# Step-by-Step Redesign of a Two-Helix Minibinder Against LigA

The target was the aromatic ring-opening dioxygenase LigA, from a family of enzymes that cleave aromatic rings; the sequence used may be only one domain of it.

Target sequence: MRLRLRQFRPRTGPHEHRVVQPRQPLRHTSLRAPEPIGLLLGDHDGLNRLAGLFSFAAYSRHTIVHIPLREGPPPDEGVGELVDLVLVHHTLGLRPSKWPELRRKLGNGTPLTVGTDEARTARDAASCRRRLHHADFRDELRHATHARTFFLFGSRDIFVETATDLAEAAGWGPRQKDVAKGYSALMTALPELVQQPGGGHPLEVMVCFKPYPPYAHFKLPGQ

The starting binder was a 64-residue minibinder that laid two helices across the target.

Starting binder sequence: DEREREARRLLRFMFRILRAAGRFRDRLAEGPGKDSRRAIEGFLERIAEFLEILFRQLRRLLRE

Computed backbone of the complex, before any changes:
């Protein structure tokens, strides 16, 4: 898949960071923070582009992936705070409290187009699934909400598995019978923590497909 | 069986929602937040939306 991005190189003190964003907004896609249950709601384009962004994040350990989602029209579904999504490799060390300063320093950025390797992503996701039941399996997944932004700190394995799940939701969502009737369909969820000694909160974000444009036969009055 | 896998998937989502409900109940038992009424109403609305989605999907699965 070709991802059209914008790249930024903000500085905080002596440190330069790499931030990328989608160049075009993910229209008809939104994220409501998990308090306690989150909702990632998207159409075919939005979920498919999110799958690509997760794949990019999986193989870009030094890049902060910022996905603006809160600026669009609020969806009719779900409650909770509308937030942006930030993806980082768990080793990068980004603190959520430092993000507002970085965001203010992004500027205009420069265009960047990258290709994602769906075959590699699928192979790595399949490898991850085989290892999920082994005693030596470790995944790394942390999350936080701060300053209207949901942060997901993950390993390559978590990001490739999530990318595969989002791509599947984008592909099969239009074929759901509820979608043909104008409803959303629950397709998947973001990954749970596999092991969390010390009592961290599991991630509870549901992923629903809702078509755009709406199926005309089931439009609600006034839409 | 694909139908059985689909039913198991939907049941997993139901259990995730129930776990989240339990954690929310436990958080309220530790003390009310500043917006506890709004938080309760928002949570119940979120639960109802997910249960409605799941109910429609399960109903369709059982008819087929």
């Amino acid at each position: 898949m070709r991802l059209r991005l914008r790249q930024f190189r903000p500085r905080t003190g002596p440190h330069e960071h790499r931030v990328v964003q989608p160049r075009q907004p993910l229209r008809h896609t939104s994220l409501r923070a998990p308090e306690p249950i989150g909702l990632l709601l998207g159409d075919h384009d939005g979920l498919n582009r999110l799958a690509g962004l997760f794949s990019f994040a999986a193989y870009s350990r030094h890049t902060i992936v910022h996905i603006p989602l809160r600026e669009g029209p609020p969806p009719d579904e779900g409650v909770g705070e509308l937030v942006d999504l930030v993806l980082v490799h768990h080793t990068l060390g980004l603190r959520p409290s430092k993000w507002p300063e970085l965001r203010r320093k992004l500027g205009n950025g420069t265009p960047l187009t990258v290709g994602t390797d769906e075959a590699r992503t699928a192979r790595d996701a399949a490898s991850c699934r085989r290892r999920l039941h082994h005693a030596d399996f470790r995944d790394e997944l942390r999350h936080a909400t701060h300053a209207r932004t949901f942060f997901l700190f993950g390993s390559r394995d978590i990001f490739v598995e999530t990318a595969t799940d989002l791509a599947e939701a984008a592909g099969w969502g239009p074929r759901q019978k509820d979608v043909a009737k104008g409803y959303s369909a629950l397709m998947t969820a973001l990954p749970e923590l596999v092991q969390q000694p010390g009592g961290g909160h599991p991630l509870e974000v549901m992923v629903c497909f809702k078509p755009y444009p709406p199926y005309a036969h089931f439009k609600l009055p006034g839409q | 069986d694909e139908r059985e896998r689909e039913a198991r998937r939907l049941l997993r989502f139901m259990f995730r929602i129930l776990r989240a409900a339990g954690r929310f109940r436990d958080r309220l038992a530790e003390g009310p937040g500043k917006d506890s009424r709004r938080a309760i109403e928002g949570f119940l609305e979120r639960i109802a939306e997910f249960l409605e989605i799941l109910f429609r999907q399960l109903r369709r699965l059982l008819r087929e």

The site combined an oily floor (Ile37, Leu39, Leu186, Met187, Met206) with loops at Glu35-Pro36, Gly78-Gly80 and His201-Glu204. Charged target residues ringed it: acidic Asp165, Glu168, Glu192 and Glu204, and basic Arg32 and Lys177. Every structure and every effect on binding described here was computed from models, and none has been tested in the laboratory. Each step changed the parent, meaning the best design so far.

Step 1. The replacement was E6W, near the start of the binder's first helix. Glu6 had made no lasting contact with the target. The predicted binding outlook for E6W was positive, and it became the parent. Trp6 lay against the target's Met187, while the binder's Arg9 gave up a hydrogen bond to that residue's backbone and formed a salt bridge with Glu168. A likely reason is that a large aromatic side chain suited this oily patch better than an idle acid.

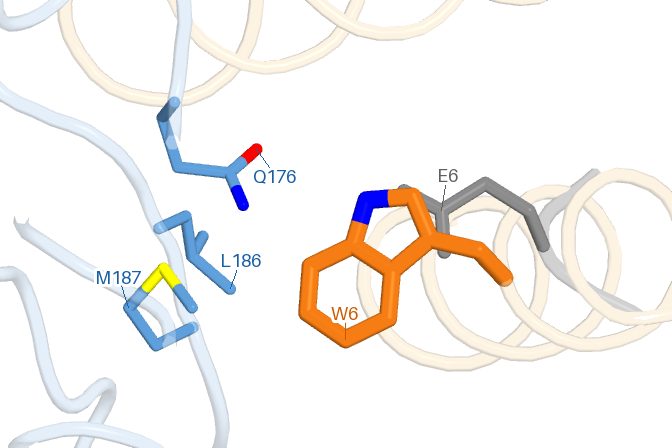
Close-up of E6W, with the old side chain in gray, the new one in orange and the target's Gln176, Leu186 and Met187 in blue. Dashes in these pictures mark polar contacts in a single prediction; the discussion ignores those that don't recur across predictions.

Step 2. The replacements were R23H/R27L, toward the end of the first helix. Arg23 had packed against the target's Pro202 and paired with Glu204; Arg27 had no steady contact. Introducing R23H/R27L gave a predicted decline in binding, so the parent stayed. His23 bonded to and packed on His201, and Leu27 reached Pro36. The lost charge pairing with Glu204 may have mattered, though this pair could not show which replacement was responsible.

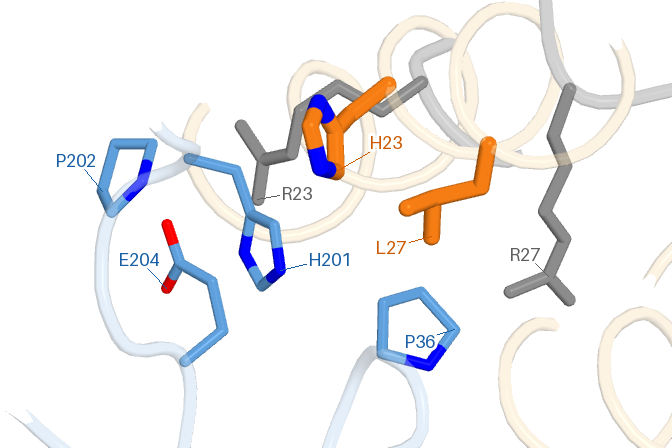
Close-up of R23H/R27L with the target's Pro36, His201, Pro202 and Glu204.

Step 3. Here R23H was made alone, again removing the Arg23 contacts with the target's Pro202 and Glu204. Under R23H, binding to the target was predicted to be worse, and the parent was kept. His23 touched His201 and Pro202 but had no salt bridge. Histidine carries little positive charge at neutral pH, which probably made it a poor partner for Glu204.

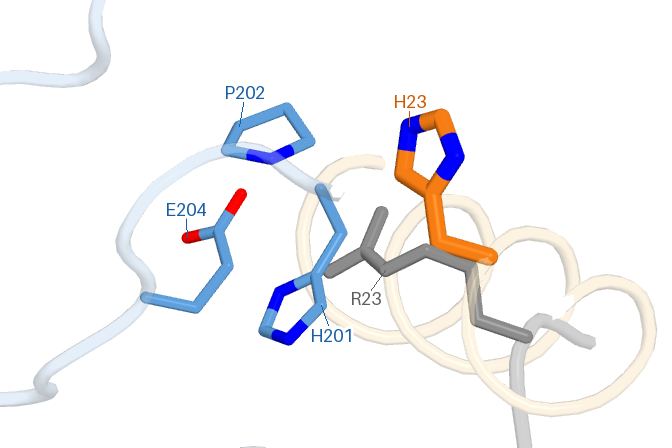
Close-up of R23H with the target's His201, Pro202 and Glu204.

Step 4. The replacements were F13I/R46Y, one on each helix. Phe13 had packed on the target's Leu186, Thr188 and Ala189. Arg46 had touched Leu39 and Val79 and bonded to the backbone of Val79, despite lying near the like-charged Arg32. F13I/R46Y was predicted to weaken binding, and the parent remained. Ile13 met Thr188 and Met206, while Tyr46 packed on Pro36, Ile37 and Val79. The loss of Arg46's backbone hydrogen bond is one plausible cause, but the two changes were not separated.

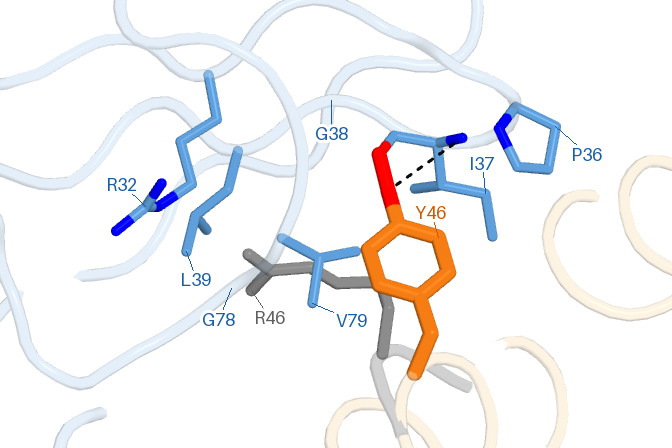
Close-up of R46Y with the target's Arg32, Pro36, Ile37, Gly38, Leu39, Gly78 and Val79.

Step 5. The replacements were R46Y/Q57D, both on the second helix. Arg46 had the contacts just described; Gln57 had packed on the target's Ala185 and bonded to the backbone of Leu186. The predicted binding outlook for R46Y/Q57D was strongly negative, and the parent stayed. The model gave no dependable placement, so new contacts could not be read. Losing both residues' hydrogen bonds to the target may have contributed.

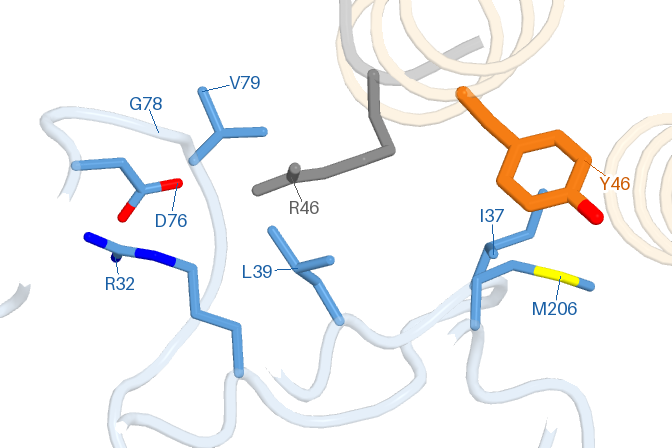
Close-up of R46Y, laid onto the earlier design's pose, with the target's Arg32, Ile37, Leu39, Asp76, Gly78, Val79 and Met206.

Step 6. The replacements were F24I/L54M. Phe24 had packed on the target's Pro36, and Leu54 on Leu186. Introducing F24I/L54M gave a large predicted decline in binding, leaving the parent in place. Again the complex was not placed reliably. Isoleucine lacks the flat ring that Phe24 had offered Pro36, a possible factor, but the share of each replacement was unknown.

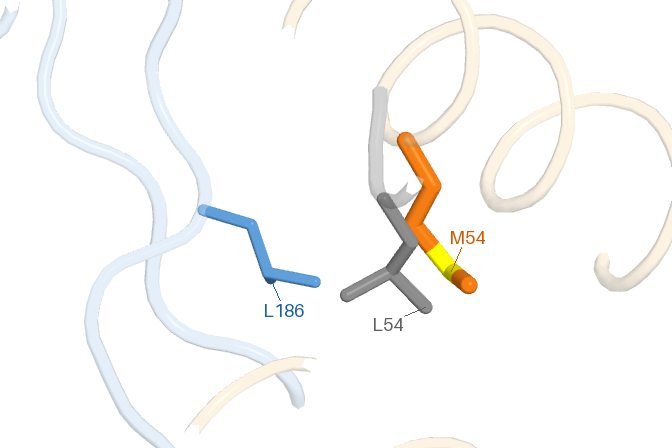
Close-up of L54M with the target's Leu186.

Step 7. The replacement was F43Y, on the second helix, where Phe43 had packed on the target's Pro36 and Ile37. Under F43Y, binding was predicted to be essentially unaffected, and the parent was retained. Tyr43 stayed against Pro36 and added packing and a hydrogen bond with Glu35, but lost Ile37. Keeping the aromatic ring probably preserved most of what this position supplied.

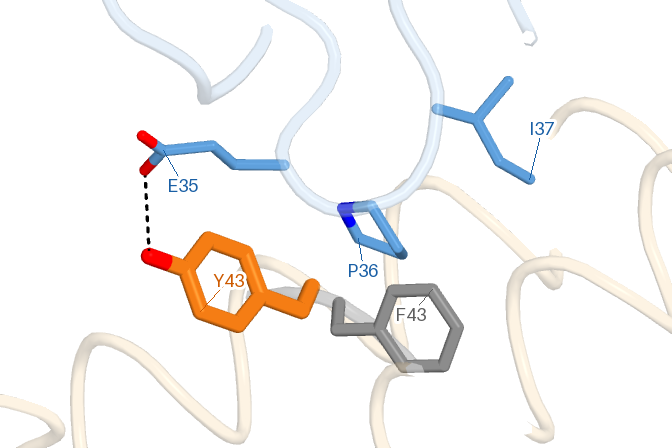
Close-up of F43Y with the target's Glu35, Pro36 and Ile37.

Step 8. The replacements were L54M/Q57F. Leu54 had packed on the target's Leu186; Gln57 had touched Ala185 and bonded to the backbone of Leu186. L54M/Q57F was predicted to weaken binding greatly, so the parent held. No trustworthy arrangement emerged from the model. Phenylalanine's side chain cannot replace glutamine's hydrogen bond, which may explain part of the loss.

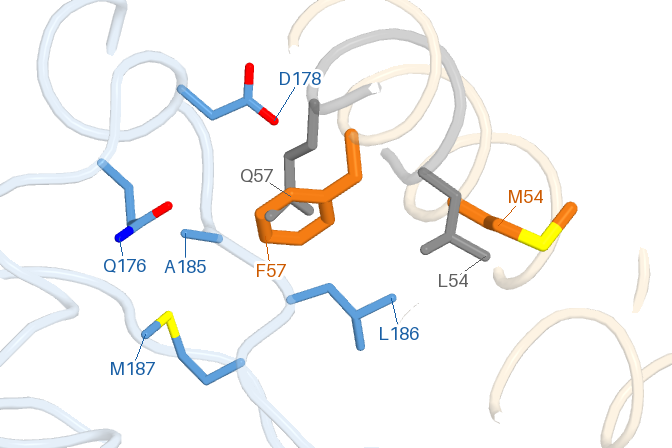
Close-up of L54M/Q57F with the target's Gln176, Asp178, Ala185, Leu186 and Met187.

Step 9. The replacements were L10Y/F13I, on the first helix. Leu10 had made only marginal contact with the target's Leu186, while Phe13 had packed on Leu186, Thr188 and Ala189. The predicted binding outlook for L10Y/F13I was positive, and the pair entered the parent. Tyr10 lightly met Gln176, Leu186 and Met187; Ile13 packed on Leu186, Thr188 and Met206. Nearby, Trp6 reached Trp172 and Arg5 paired with Glu168. Broader nonpolar contact is a likely reason, with credit shared between the two.

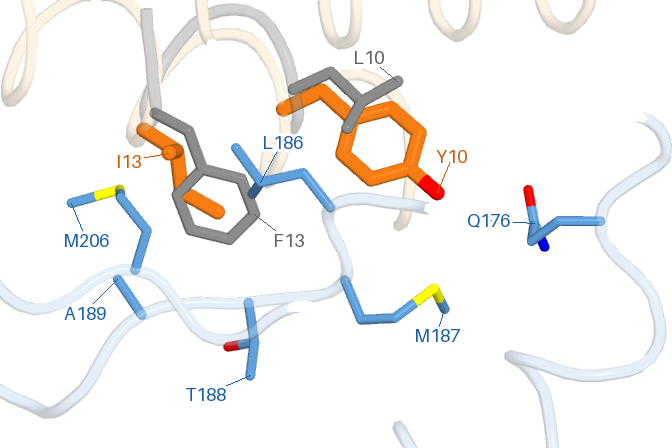
Close-up of L10Y/F13I with the target's Gln176, Leu186, Met187, Thr188, Ala189 and Met206.

Step 10. R46Y was now made alone. Arg46 had bonded to the backbones of the target's Ile37 and Val79 and packed on Leu39 and Val79. Introducing R46Y gave a predicted decline in binding, and the parent stayed. Tyr46 packed on Ile37, Gly78 and Val79 but made neither hydrogen bond. Those bonds probably outweighed any relief from Arg46's closeness to Arg32.

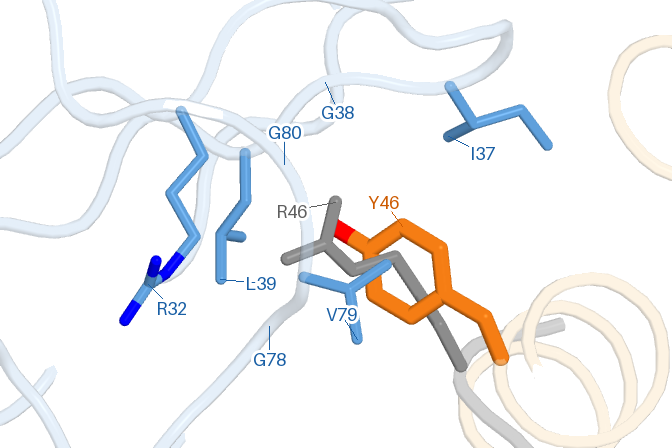
Close-up of R46Y with the target's Arg32, Ile37, Gly38, Leu39, Gly78, Val79 and Gly80.

Step 11. The replacements were E45A/L54V, on the second helix. Glu45 had no steady target contact, and Leu54 had packed on Leu186. Under E45A/L54V, binding was predicted to be better, and both changes were carried forward. Ala45 still made no steady contact, and Val54 only grazed Leu186. Elsewhere, Tyr10 bonded to the backbone of Leu186 and Arg9 paired with Asp165, but other contacts were lost. The contacts do not clearly explain the gain or divide it between the replacements.

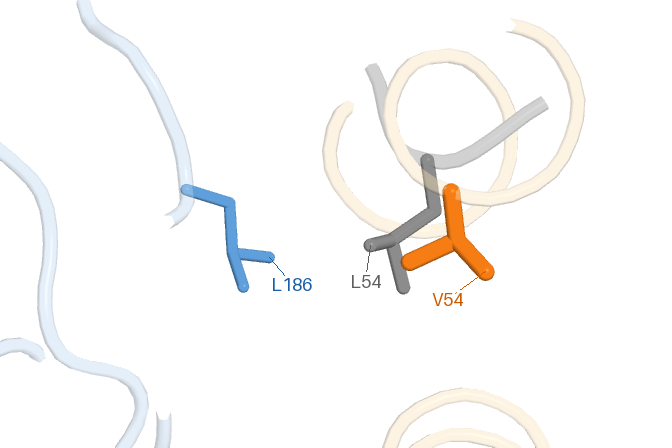
Close-up of L54V with the target's Leu186.

Step 12. The replacement was F24Y, where Phe24 had packed on the target's Pro36. F24Y was predicted to have no real effect on binding, and the parent was unchanged. Tyr24 also packed on Pro36, with small gains and losses elsewhere. The retained aromatic ring likely accounts for the similarity.

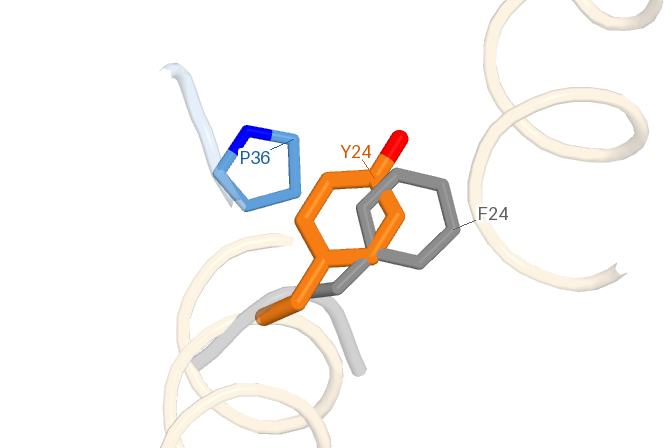
Close-up of F24Y with the target's Pro36.

Step 13. The replacements were F24Y/F43Q. Phe24 had packed on the target's Pro36, and Phe43 on Glu35, Pro36, Val79 and Gly80. The predicted binding outlook for F24Y/F43Q was strongly negative, and the parent remained. Both new side chains bonded to the backbone of Glu35, yet Gln43 no longer packed on Val79 or Gly80. Because F24Y alone had been neutral in this same parent, the loss probably came from F43Q, a polar side chain replacing an aromatic one, or from the combination.

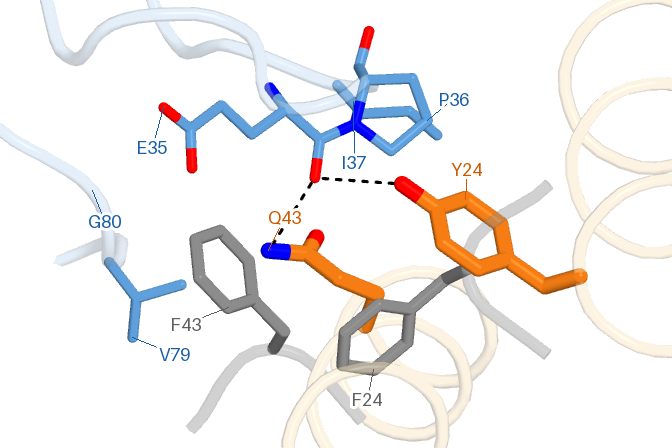
Close-up of F24Y/F43Q with the target's Glu35, Pro36, Ile37, Val79 and Gly80.

Step 14. The replacements were R16D/R60A. Arg16 had formed salt bridges with the target's Glu192 and Glu204 and bonded to the backbones of Leu190 and Leu203; Arg60 had packed on Lys177 despite their like charges. Introducing R16D/R60A gave a large predicted decline in binding, so the parent was kept. Asp16 sat near Glu192, acid beside acid, and Ala60 hardly met Lys177. The charge reversal at position 16 is a likely cause, though R60A was not tested apart.

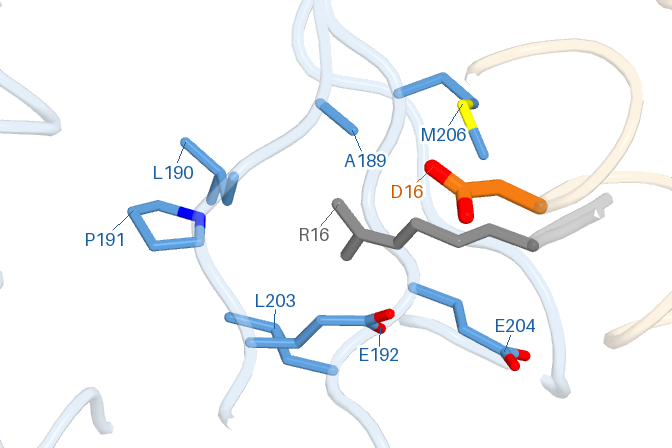
Close-up of R16D with the target's Ala189, Leu190, Pro191, Glu192, Leu203, Glu204 and Met206.

Step 15. The replacements were R5H/R46Y. Arg5 had paired with the target's Glu168, and Arg46 had bonded to the backbones of Ile37 and Val79. Under R5H/R46Y, binding was predicted to be far worse, and the parent stayed. His5 kept a hydrogen bond to Glu168, and Tyr46 packed on Ile37, Gly78 and Val79. R46Y alone had already been unfavorable; weaker charge pairing at position 5 may have added to it.

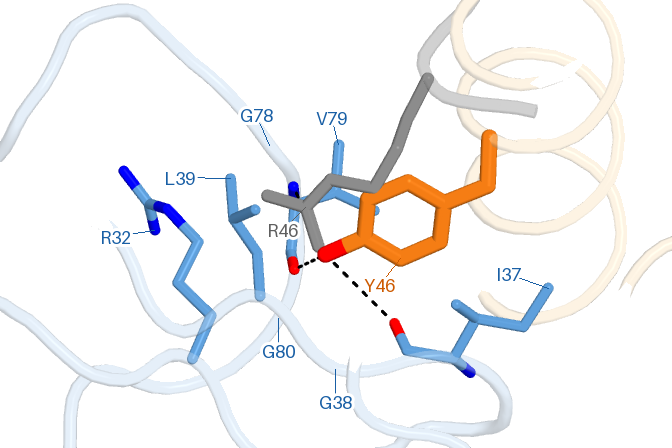
Close-up of R46Y with the target's Arg32, Ile37, Gly38, Leu39, Gly78, Val79 and Gly80.

Step 16. The replacement was R23L, where Arg23 now packed on the target's His201. R23L was predicted to weaken binding, and the parent was not replaced. Leu23 still packed on His201, so that contact does not explain the decline. Loss of positive charge near the acidic Glu204 is a plausible reason, and it also fits R23H.

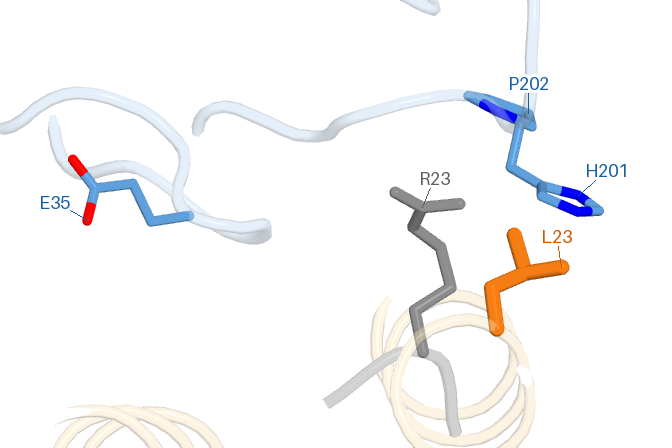
Close-up of R23L with the target's Glu35, His201 and Pro202.

After the last step, the best design was the parent from step 11, carrying E6W, L10Y, F13I, E45A and L54V. It was predicted to bind far better than the starting design.

Final binder sequence: DERERWARRYLRIMFRILRAAGRFRDRLAEGPGKDSRRAIEGFLARIAEFLEIVFRQLRRLLRE

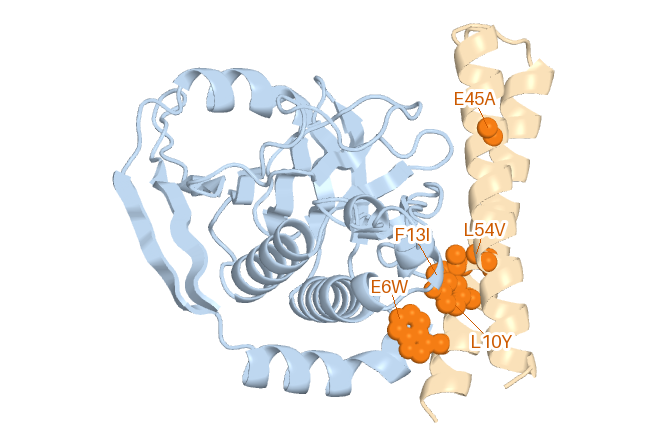
The whole final complex, with the target in pale blue, the binder in pale orange and the side chains that differ from the start as orange spheres.

What this target wants from a binder, as far as the predictions go, is an oily center framed by well-placed positive charge. On the first helix, they favor a large aromatic at position 6, beside Met187 and Trp172. Tyr10 and Ile13 were favored together over Leu186 and Thr188, without separate credit. Arginine is favored at position 23, where both histidine and leucine were worse, and probably at 16, facing Glu192 and Glu204. Arg5 suits Glu168, though its replacement was tried only alongside R46Y.

On the second helix, the predictions favor Arg46, which can both pack and bond to the target's backbone; tyrosine there was unfavorable alone and in every pair. Positions 24 and 43 want an aromatic ring near Pro36, and phenylalanine and tyrosine were about equal at each. Ala45 and Val54 helped as a pair, for unclear reasons.

The predictions advise against acids facing Glu192 and Glu204, and against giving up the ring at position 43. Changes to Gln57, and methionine at 54, appeared only in pairs that fared badly, so caution there is sensible but unproven.